Nanobody replacements against a Shewanella DUF2170 family protein

The target is a DUF2170 family protein from an unclassified Shewanella, possibly one domain of it.

Target sequence: MNLHAIANKLNALSAEQALSMQFDCYPIAGDVEVLQVNILGREELPIFLSVTDNQILCITYLWGKDEVIADKQFEMMSAMLELNIPMPLSAFASIDNKYVLYGALSTQADIQQIAQELTVLSDNCLEVIDEMADYLI

Starting nanobody, numbered sequentially along the chain: QVKLQESGGGLVQPGESLTLSCAVSVRSIRLIAAGWYRQAPGKQREMVASILISGIEIYLDSVKGRFTVSRDNTKNTVKLQMNSLKPEDTAIYYCNAVFYKNLEKEEYWGQGTQVTVSS

Computed backbone of the complex, before any changes:
Amino acid sequence: MNLHAIANKLNALSAEQALSMQFDCYPIAGDVEVLQVNILGREELPIFLSVTDNQILCITYLWGKDEVIADKQFEMMSAMLELNIPMPLSAFASIDNKYVLYGALSTQADIQQIAQELTVLSDNCLEVIDEMADYLI
Amino acid sequence: QVKLQESGGGLVQPGESLTLSCAVSVRSIRLIAAGWYRQAPGKQREMVASILISGIEIYLDSVKGRFTVSRDNTKNTVKLQMNSLKPEDTAIYYCNAVFYKNLEKEEYWGQGTQVTVSS
């Protein structure tokens, strides 16, 4: 399923109130196609969705490496690695100079599986921001 | 208890600049978003600029390129640099901060600071 199809289905199901959360999807122009997904009431935490040959990737950005207390960077990364197992459907990673949460789906995932991933990712994001606050400036 | 205190408003001539600052009185809660809204007499409150925890900046179209929002976590402040001010920018400017606790959104507002650009 391509990004255009995902956006259309999420927007249509949200307009029909057929999902547990309501999504509003916006394509982002650039060298690589990306879909911005906002959850109604959580627009402060956008999710970025892309489709490669191998997966559907959902990313939410957390904070920059420069926002971590200088002598706690290693402790925080160790805690992140430990949380990657019990945290459902999401994992910590880094992209350039920022930490992220991400989830990955098969390209064969249906729209209900995509909506579930987005919902769980958003909830996980809010929980880890609260849990990890002591590592941040 | 979260308290927001704006400063830096005032009366200026068109084309001049102002810097608004918002002091945030919380230490143990990470801001998910912070920013500035404004309200002119007889108008609805509108978002002017917001900076998200991710570092993403969002601007009202009419201020893009003239205003810059920034966050200083060391000083627990959010700033709005307003350049090339126009009479249309005249309003009360409010600091806004968004937190989440137990998956519940909490929003906080400052008292507002007046910005007046002479016509």

All structures and effects on binding described here are computed, and none has been tested by experiment.

Step 1 makes R30K + S54T in the starting design, which is the initial reference, and the predicted affinity moves sharply downward. In the reference, binder Arg30 in CDR1 has no stable partner, while Ser54 in CDR2 rests against target Tyr61 and hydrogen bonds through its backbone to target Lys98. The variant cannot be placed reliably on the target. Threonine's extra methyl may crowd the site, but the two replacements cannot be judged separately. Neither is kept.

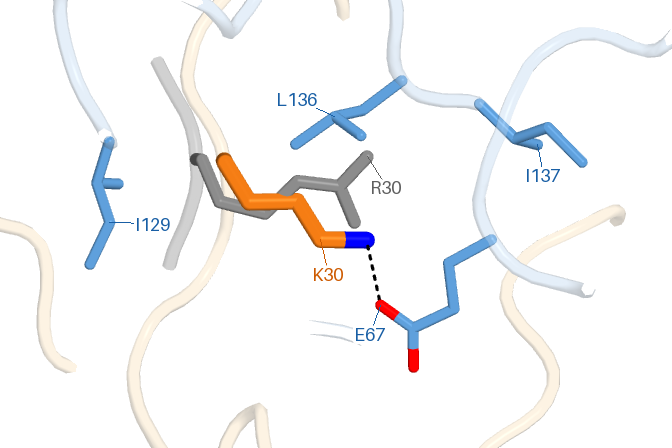
R30K near target Glu67, Ile129, Leu136 and Ile137, with the old side chain in gray, the new one in orange and target residues in blue. The close-ups each come from a single predicted structure, whose polar contacts are dashed; the description keeps to bonds found in a majority of the models.

In step 2, I53L + S54L within CDR2 is predicted to disfavor binding. Binder Leu53 touches target Ile129 as isoleucine does. Binder Leu54 spreads across target Tyr61, Trp63 and Lys98 but loses the backbone hydrogen bond to Lys98. CDR1 gains some contacts, while binder Leu52, Ile56 and Val98 part from target Pro46, Phe48 and Glu44, respectively. This suggests that bulk at position 54 shifts the binder out of place. The reference stays.

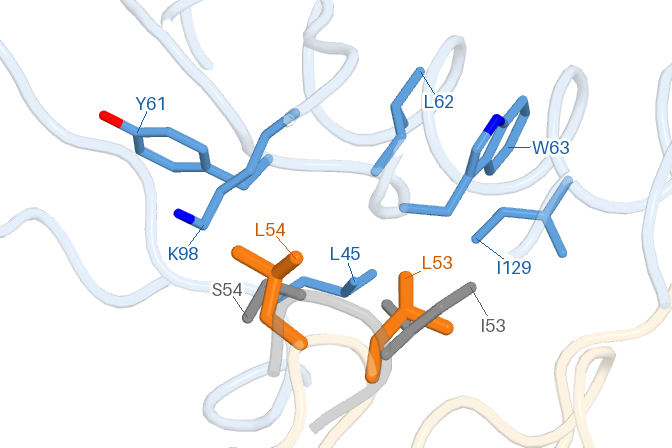
I53L + S54L among target Leu45, Tyr61, Leu62, Trp63, Lys98 and Ile129.

Under Y100Q, step 3, modeled binding is far worse. Binder Tyr100 in CDR3 lies against target Arg42 and Leu126 and hydrogen bonds to target Glu44 and the Gly41 backbone. With glutamine, no dependable bound arrangement emerges. Glutamine can form hydrogen bonds, but it lacks the broad, rigid ring that probably both fills this site and positions the tyrosine hydroxyl. Tyr100 is retained.

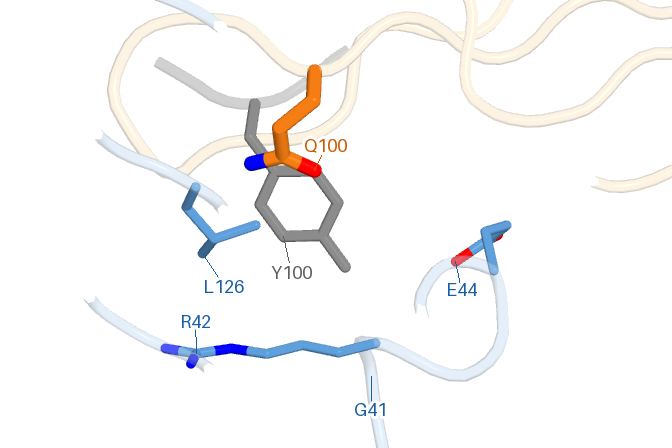
Y100Q beside target Gly41, Arg42, Glu44 and Leu126.

Step 4 is A33P, under which the computed affinity falls steeply. Binder Ala33 in CDR1 sits against target Glu44, and the proline variant gives no trustworthy complex to compare it with. Proline restricts the backbone and removes an amide hydrogen, so it may distort the end of the loop that faces the glutamate. The replacement is dropped.

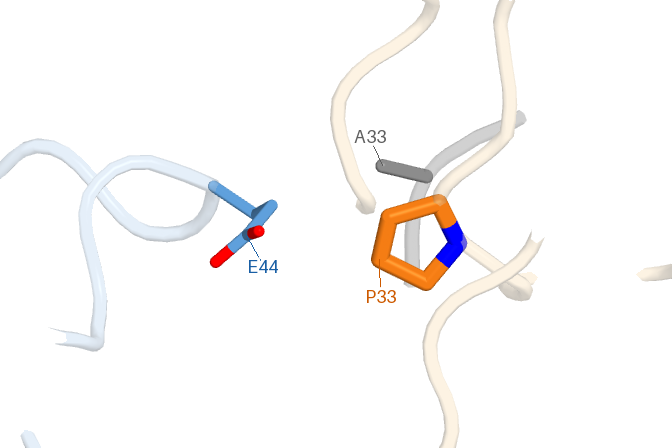
A33P next to target Glu44.

In step 5, L52V + Y100I is predicted to disfavor binding strongly. Binder Leu52 in CDR2 normally touches target Glu44 and Pro46, on the same loop that binder Tyr100 engages. The variant's position on the target is uncertain. Valine has a shorter reach than leucine, and isoleucine cannot make the side-chain hydrogen bonds of tyrosine, so either could contribute. The reference is unchanged.

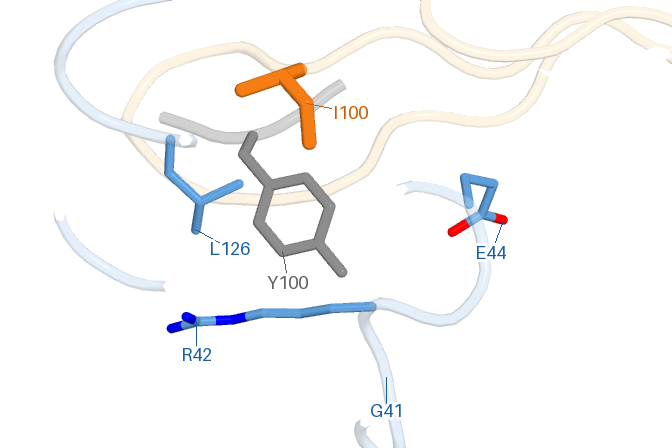
Y100I with target Gly41, Arg42, Glu44 and Leu126.

Under S28R + S54N, step 6, predicted binding is worse. Binder Ser28 has no lasting contact, whereas Arg28 forms a salt bridge with target Asp134. Binder Asn54 stays against target Tyr61 but gives up the backbone hydrogen bond to Lys98. Other contacts appear, including a salt bridge from binder Arg30 to target Glu67. A poorer fit at position 54 may outweigh these charge pairs, though the step does not isolate it. Both replacements are discarded.

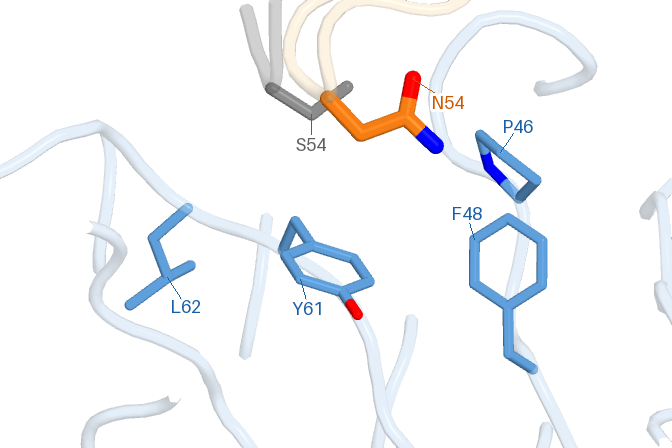
S54N near target Pro46, Phe48, Tyr61 and Leu62.

Step 7 is I56F + Y100D, and the expected affinity moves far downward. Binder Ile56 in CDR2 touches target Phe48 in the reference, but the variant has no reliable placement from which to read new contacts. Aspartate at binder position 100 removes the ring and would put a negative charge near target Glu44, where repulsion is likely. The part played by the larger phenylalanine is unknown. Neither is carried forward.

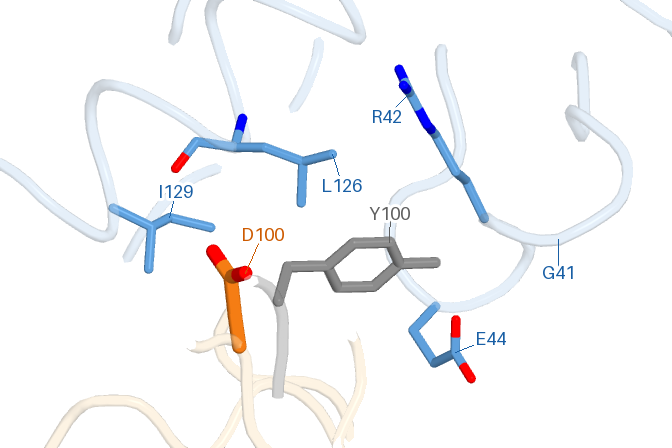
Y100D with target Gly41, Arg42, Glu44, Leu126 and Ile129.

In step 8, A33G within CDR1 disfavors binding in the model. The contact between binder Ala33 and target Glu44 disappears along with the methyl group, and glycine may also loosen the backbone. Taken with the proline result, this suggests that the position suits a small side chain on an ordinary backbone. Alanine stays.

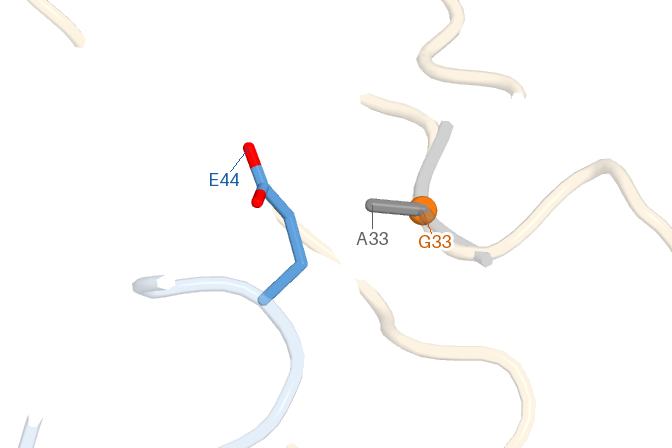
A33G next to target Glu44.

Under Y100F + K105Y, step 9, computed binding is much worse. In the reference, binder Tyr100 and Lys105 both hydrogen bond to the backbone of target Gly41. Both also engage target Glu44, the tyrosine by a hydrogen bond and the lysine by a salt bridge. The variant lacks the hydroxyl at position 100 and the charge at 105, and it yields no convincing complex. The polar network therefore seems important, although the share of each residue is unresolved. The reference holds.

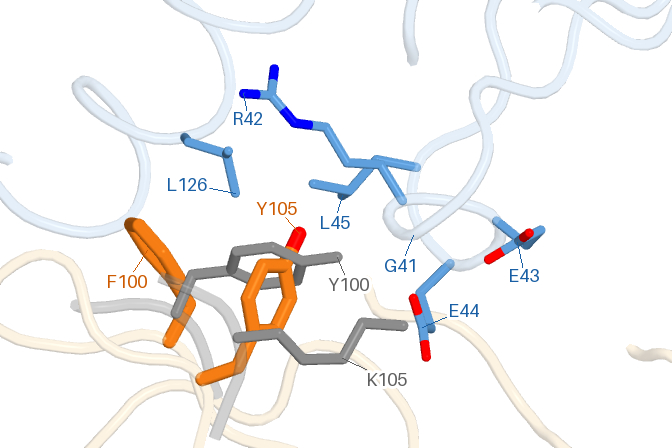
Y100F + K105Y with target Gly41, Arg42, Glu43, Glu44, Leu45 and Leu126.

Step 10 is I32V + I53L, and the predicted affinity moves upward. Binder Ile32 touches target Leu45 and Ile129, whereas the smaller Val32 touches Glu44 and Leu45. Binder Leu53 keeps the contact with target Ile129 and also reaches Trp63. Trimming one aliphatic side chain and moving the branch point of the other may let CDR1 and CDR2 fit this largely hydrophobic surface more closely. Neither is tested alone, so the credit belongs to the pair. This design becomes the reference.

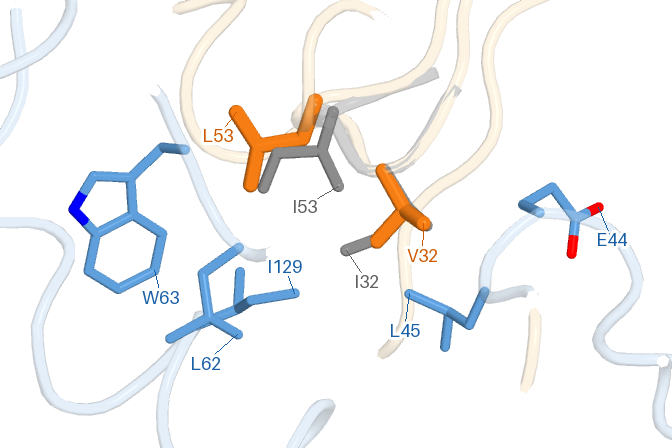
I32V + I53L among target Glu44, Leu45, Leu62, Trp63 and Ile129.

In step 11, S54A within CDR2 is predicted to favor binding. In the current reference, binder Ser54 touches target Tyr61, and its backbone hydrogen bonds to target Lys98 and to the backbone of Leu62. Ala54 preserves all of this and adds contact with target Trp63. Binder Leu53 also gains packing against target Leu45, as does binder Tyr100 against target Glu44. Since the hydrogen bonds come from the main chain, the serine hydroxyl appears dispensable, and a methyl probably suits the aromatic neighbors better. A preference for small size also fits the earlier losses with threonine, leucine and asparagine, though each came with a second replacement. Ala54 joins Val32 and Leu53 in the reference.

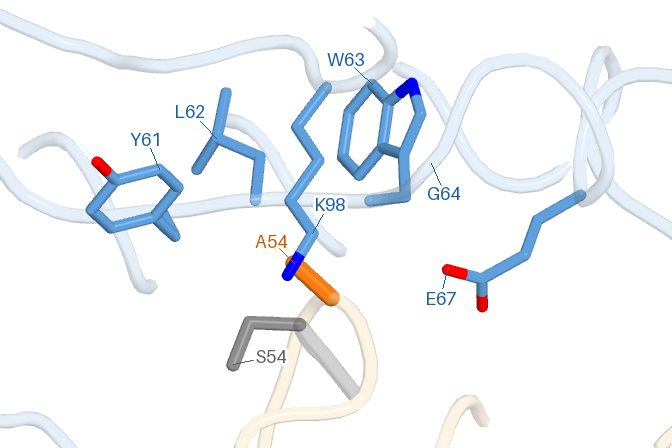
S54A with target Tyr61, Leu62, Trp63, Gly64, Glu67 and Lys98.

Under S28N, step 12, modeled binding is essentially unaffected. Neither serine nor asparagine at this CDR1 position makes a persistent contact, so one small polar residue presumably serves as well as the other. Binder Tyr100 loses its packing against target Glu44 without evident cost. The replacement is not adopted.

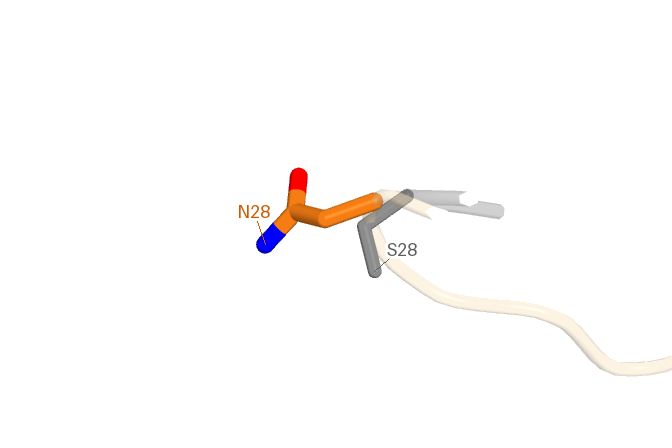
S28N, with no target residue close enough to be drawn.

Step 13 is V98H, under which the computed affinity moves downward. Binder Val98 in CDR3 rests against target Glu44, and His98 keeps that contact while adding a hydrogen bond to it. The contacts alone do not explain the loss. The larger polar ring may cost more to accommodate and strip of water than the new bond returns. Valine stays.

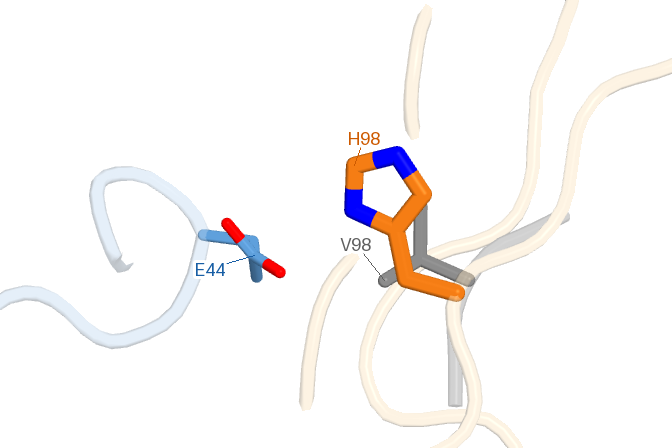
V98H next to target Glu44.

In step 14, I29V + L103K has a roughly neutral influence on predicted binding. Binder Ile29 has no stable partner, but Val29 meets target Trp63, Ala133 and Leu136. Binder Leu103 lies against target Asp123 and Leu126, while Lys103 keeps only Leu126 and forms no salt bridge. Binder Val32, Leu53 and Asn73 also lose contact with target Glu44, Leu45 and Ile137, respectively. The gains and losses may cancel, and the reference is unchanged.

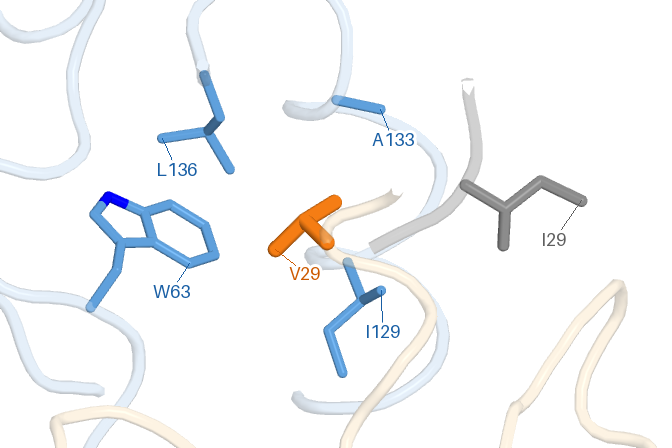
I29V near target Trp63, Ile129, Ala133 and Leu136, with the old binder laid onto the new pose.

Under S28N + N102G, step 15, expected binding is about the same. Binder position 28 again stays clear of the target. Binder Asn102 in CDR3 has no regular contact, and Gly102 only grazes target Leu126 and Asp130, while binder Tyr100 slips off target Arg42. Both replaced side chains appear peripheral to the interface, and neither replacement is kept.

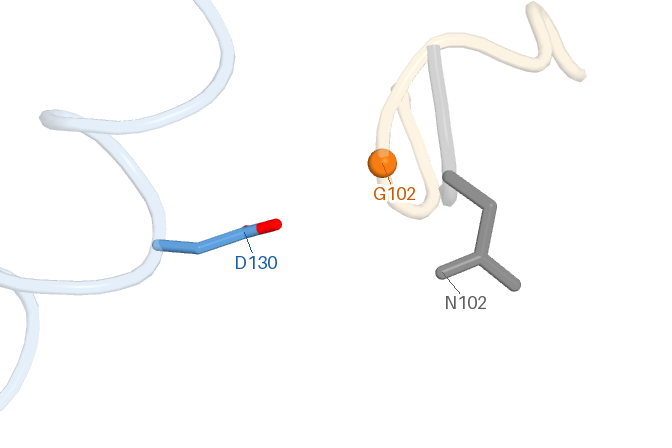
N102G near target Asp130.

Step 16 makes Y100I on its own, and the predicted affinity drops. In this reference, binder Tyr100 touches target Arg42, Glu44, Leu45 and Leu126 and hydrogen bonds to Glu44 and the Gly41 backbone. Ile100 touches only Leu126 and Ile129 on the target helix, letting go of the loop. Some contacts form elsewhere, but binder Val32 and Leu53 lose packing, and binder Ala54 loses its backbone bond to target Leu62. Hydrophobic bulk alone seems unable to replace a ring with a polar tip. Tyr100 remains.

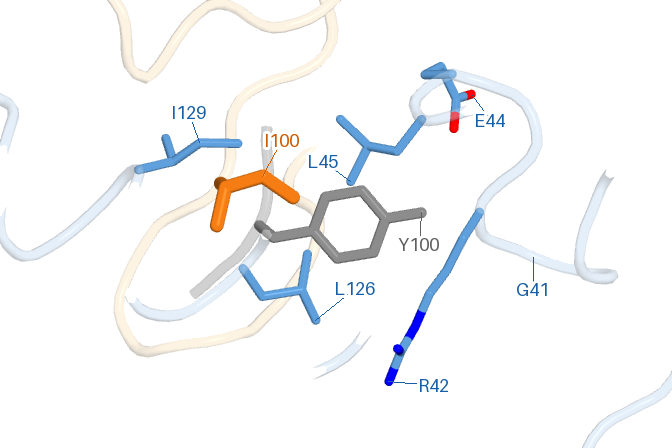
Y100I with target Gly41, Arg42, Glu44, Leu45, Leu126 and Ile129.

In step 17, L103G within CDR3 has little influence on modeled binding. Binder Leu103 lies on target Asp123 and Leu126, whereas glycine merely brushes Leu126 and Asp130. The backbone of binder Asn102 gains a hydrogen bond to target Asp130, and binder Arg27 and Ile29 reach target Ile137 and Trp63, while binder Val32, Asn73 and Tyr100 lose some packing. Rearrangement may thus make up for the missing leucine. The reference stays.

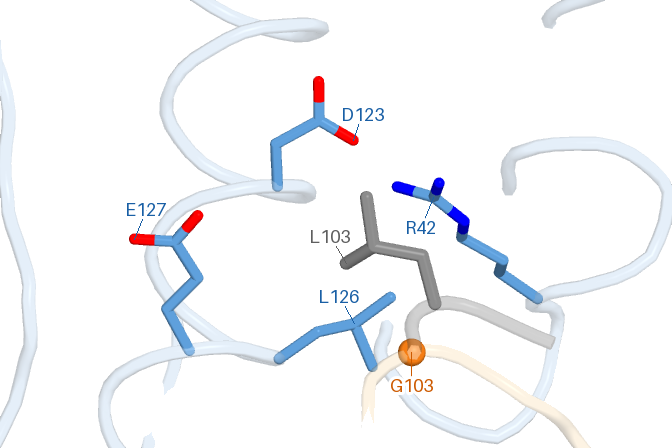
L103G near target Arg42, Asp123, Leu126 and Glu127.

The best design overall is the one from step 11, carrying I32V + I53L + S54A. It is predicted to bind far better than the starting design, and its interface is modeled with confidence.

Final sequence: QVKLQESGGGLVQPGESLTLSCAVSVRSIRLVAAGWYRQAPGKQREMVASILLAGIEIYLDSVKGRFTVSRDNTKNTVKLQMNSLKPEDTAIYYCNAVFYKNLEKEEYWGQGTQVTVSS

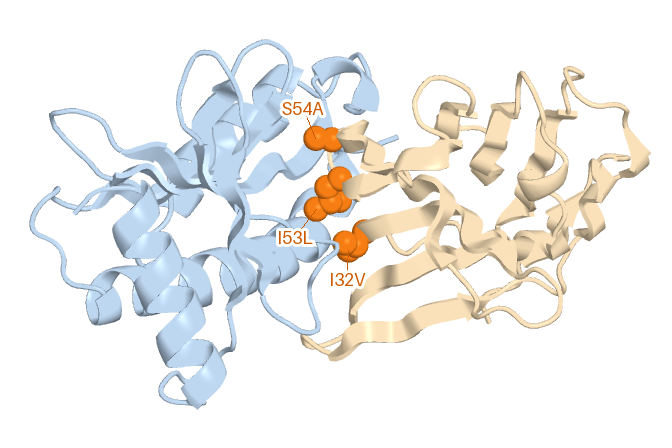
The whole final complex, with the target in pale blue, the binder in pale orange and the side chains changed by I32V + I53L + S54A as orange spheres.

The predictions favor a binder that surrounds the target loop from Gly41 to Pro46, especially Glu44. Binder Tyr100 supplies an aromatic ring and hydrogen bonds there, and Lys105 supplies a complementary positive charge. Around them, binder Val32, Ala33, Leu52 and Val98 provide small to medium nonpolar side chains. In CDR2, the favored arrangement has Leu53 against target Leu45 and Ile129, Ile56 against target Tyr61, and a small Ala54 against target Tyr61 and Trp63, with its backbone bonded to Leu62 and Lys98. Binder Arg30 also touches target Ile129, and framework Asn73 hydrogen bonds to target Glu67, though neither contribution is tested alone.

The predictions argue against replacing binder Tyr100, putting proline or glycine at position 33, or putting histidine at 98. With less certainty, because the replacements come in pairs, they also argue against enlarging position 54 or removing the charge at 105. Binder positions 28, 29, 102 and 103 accept some replacements with little predicted effect, and extra contacts at these edges bring no clear gain.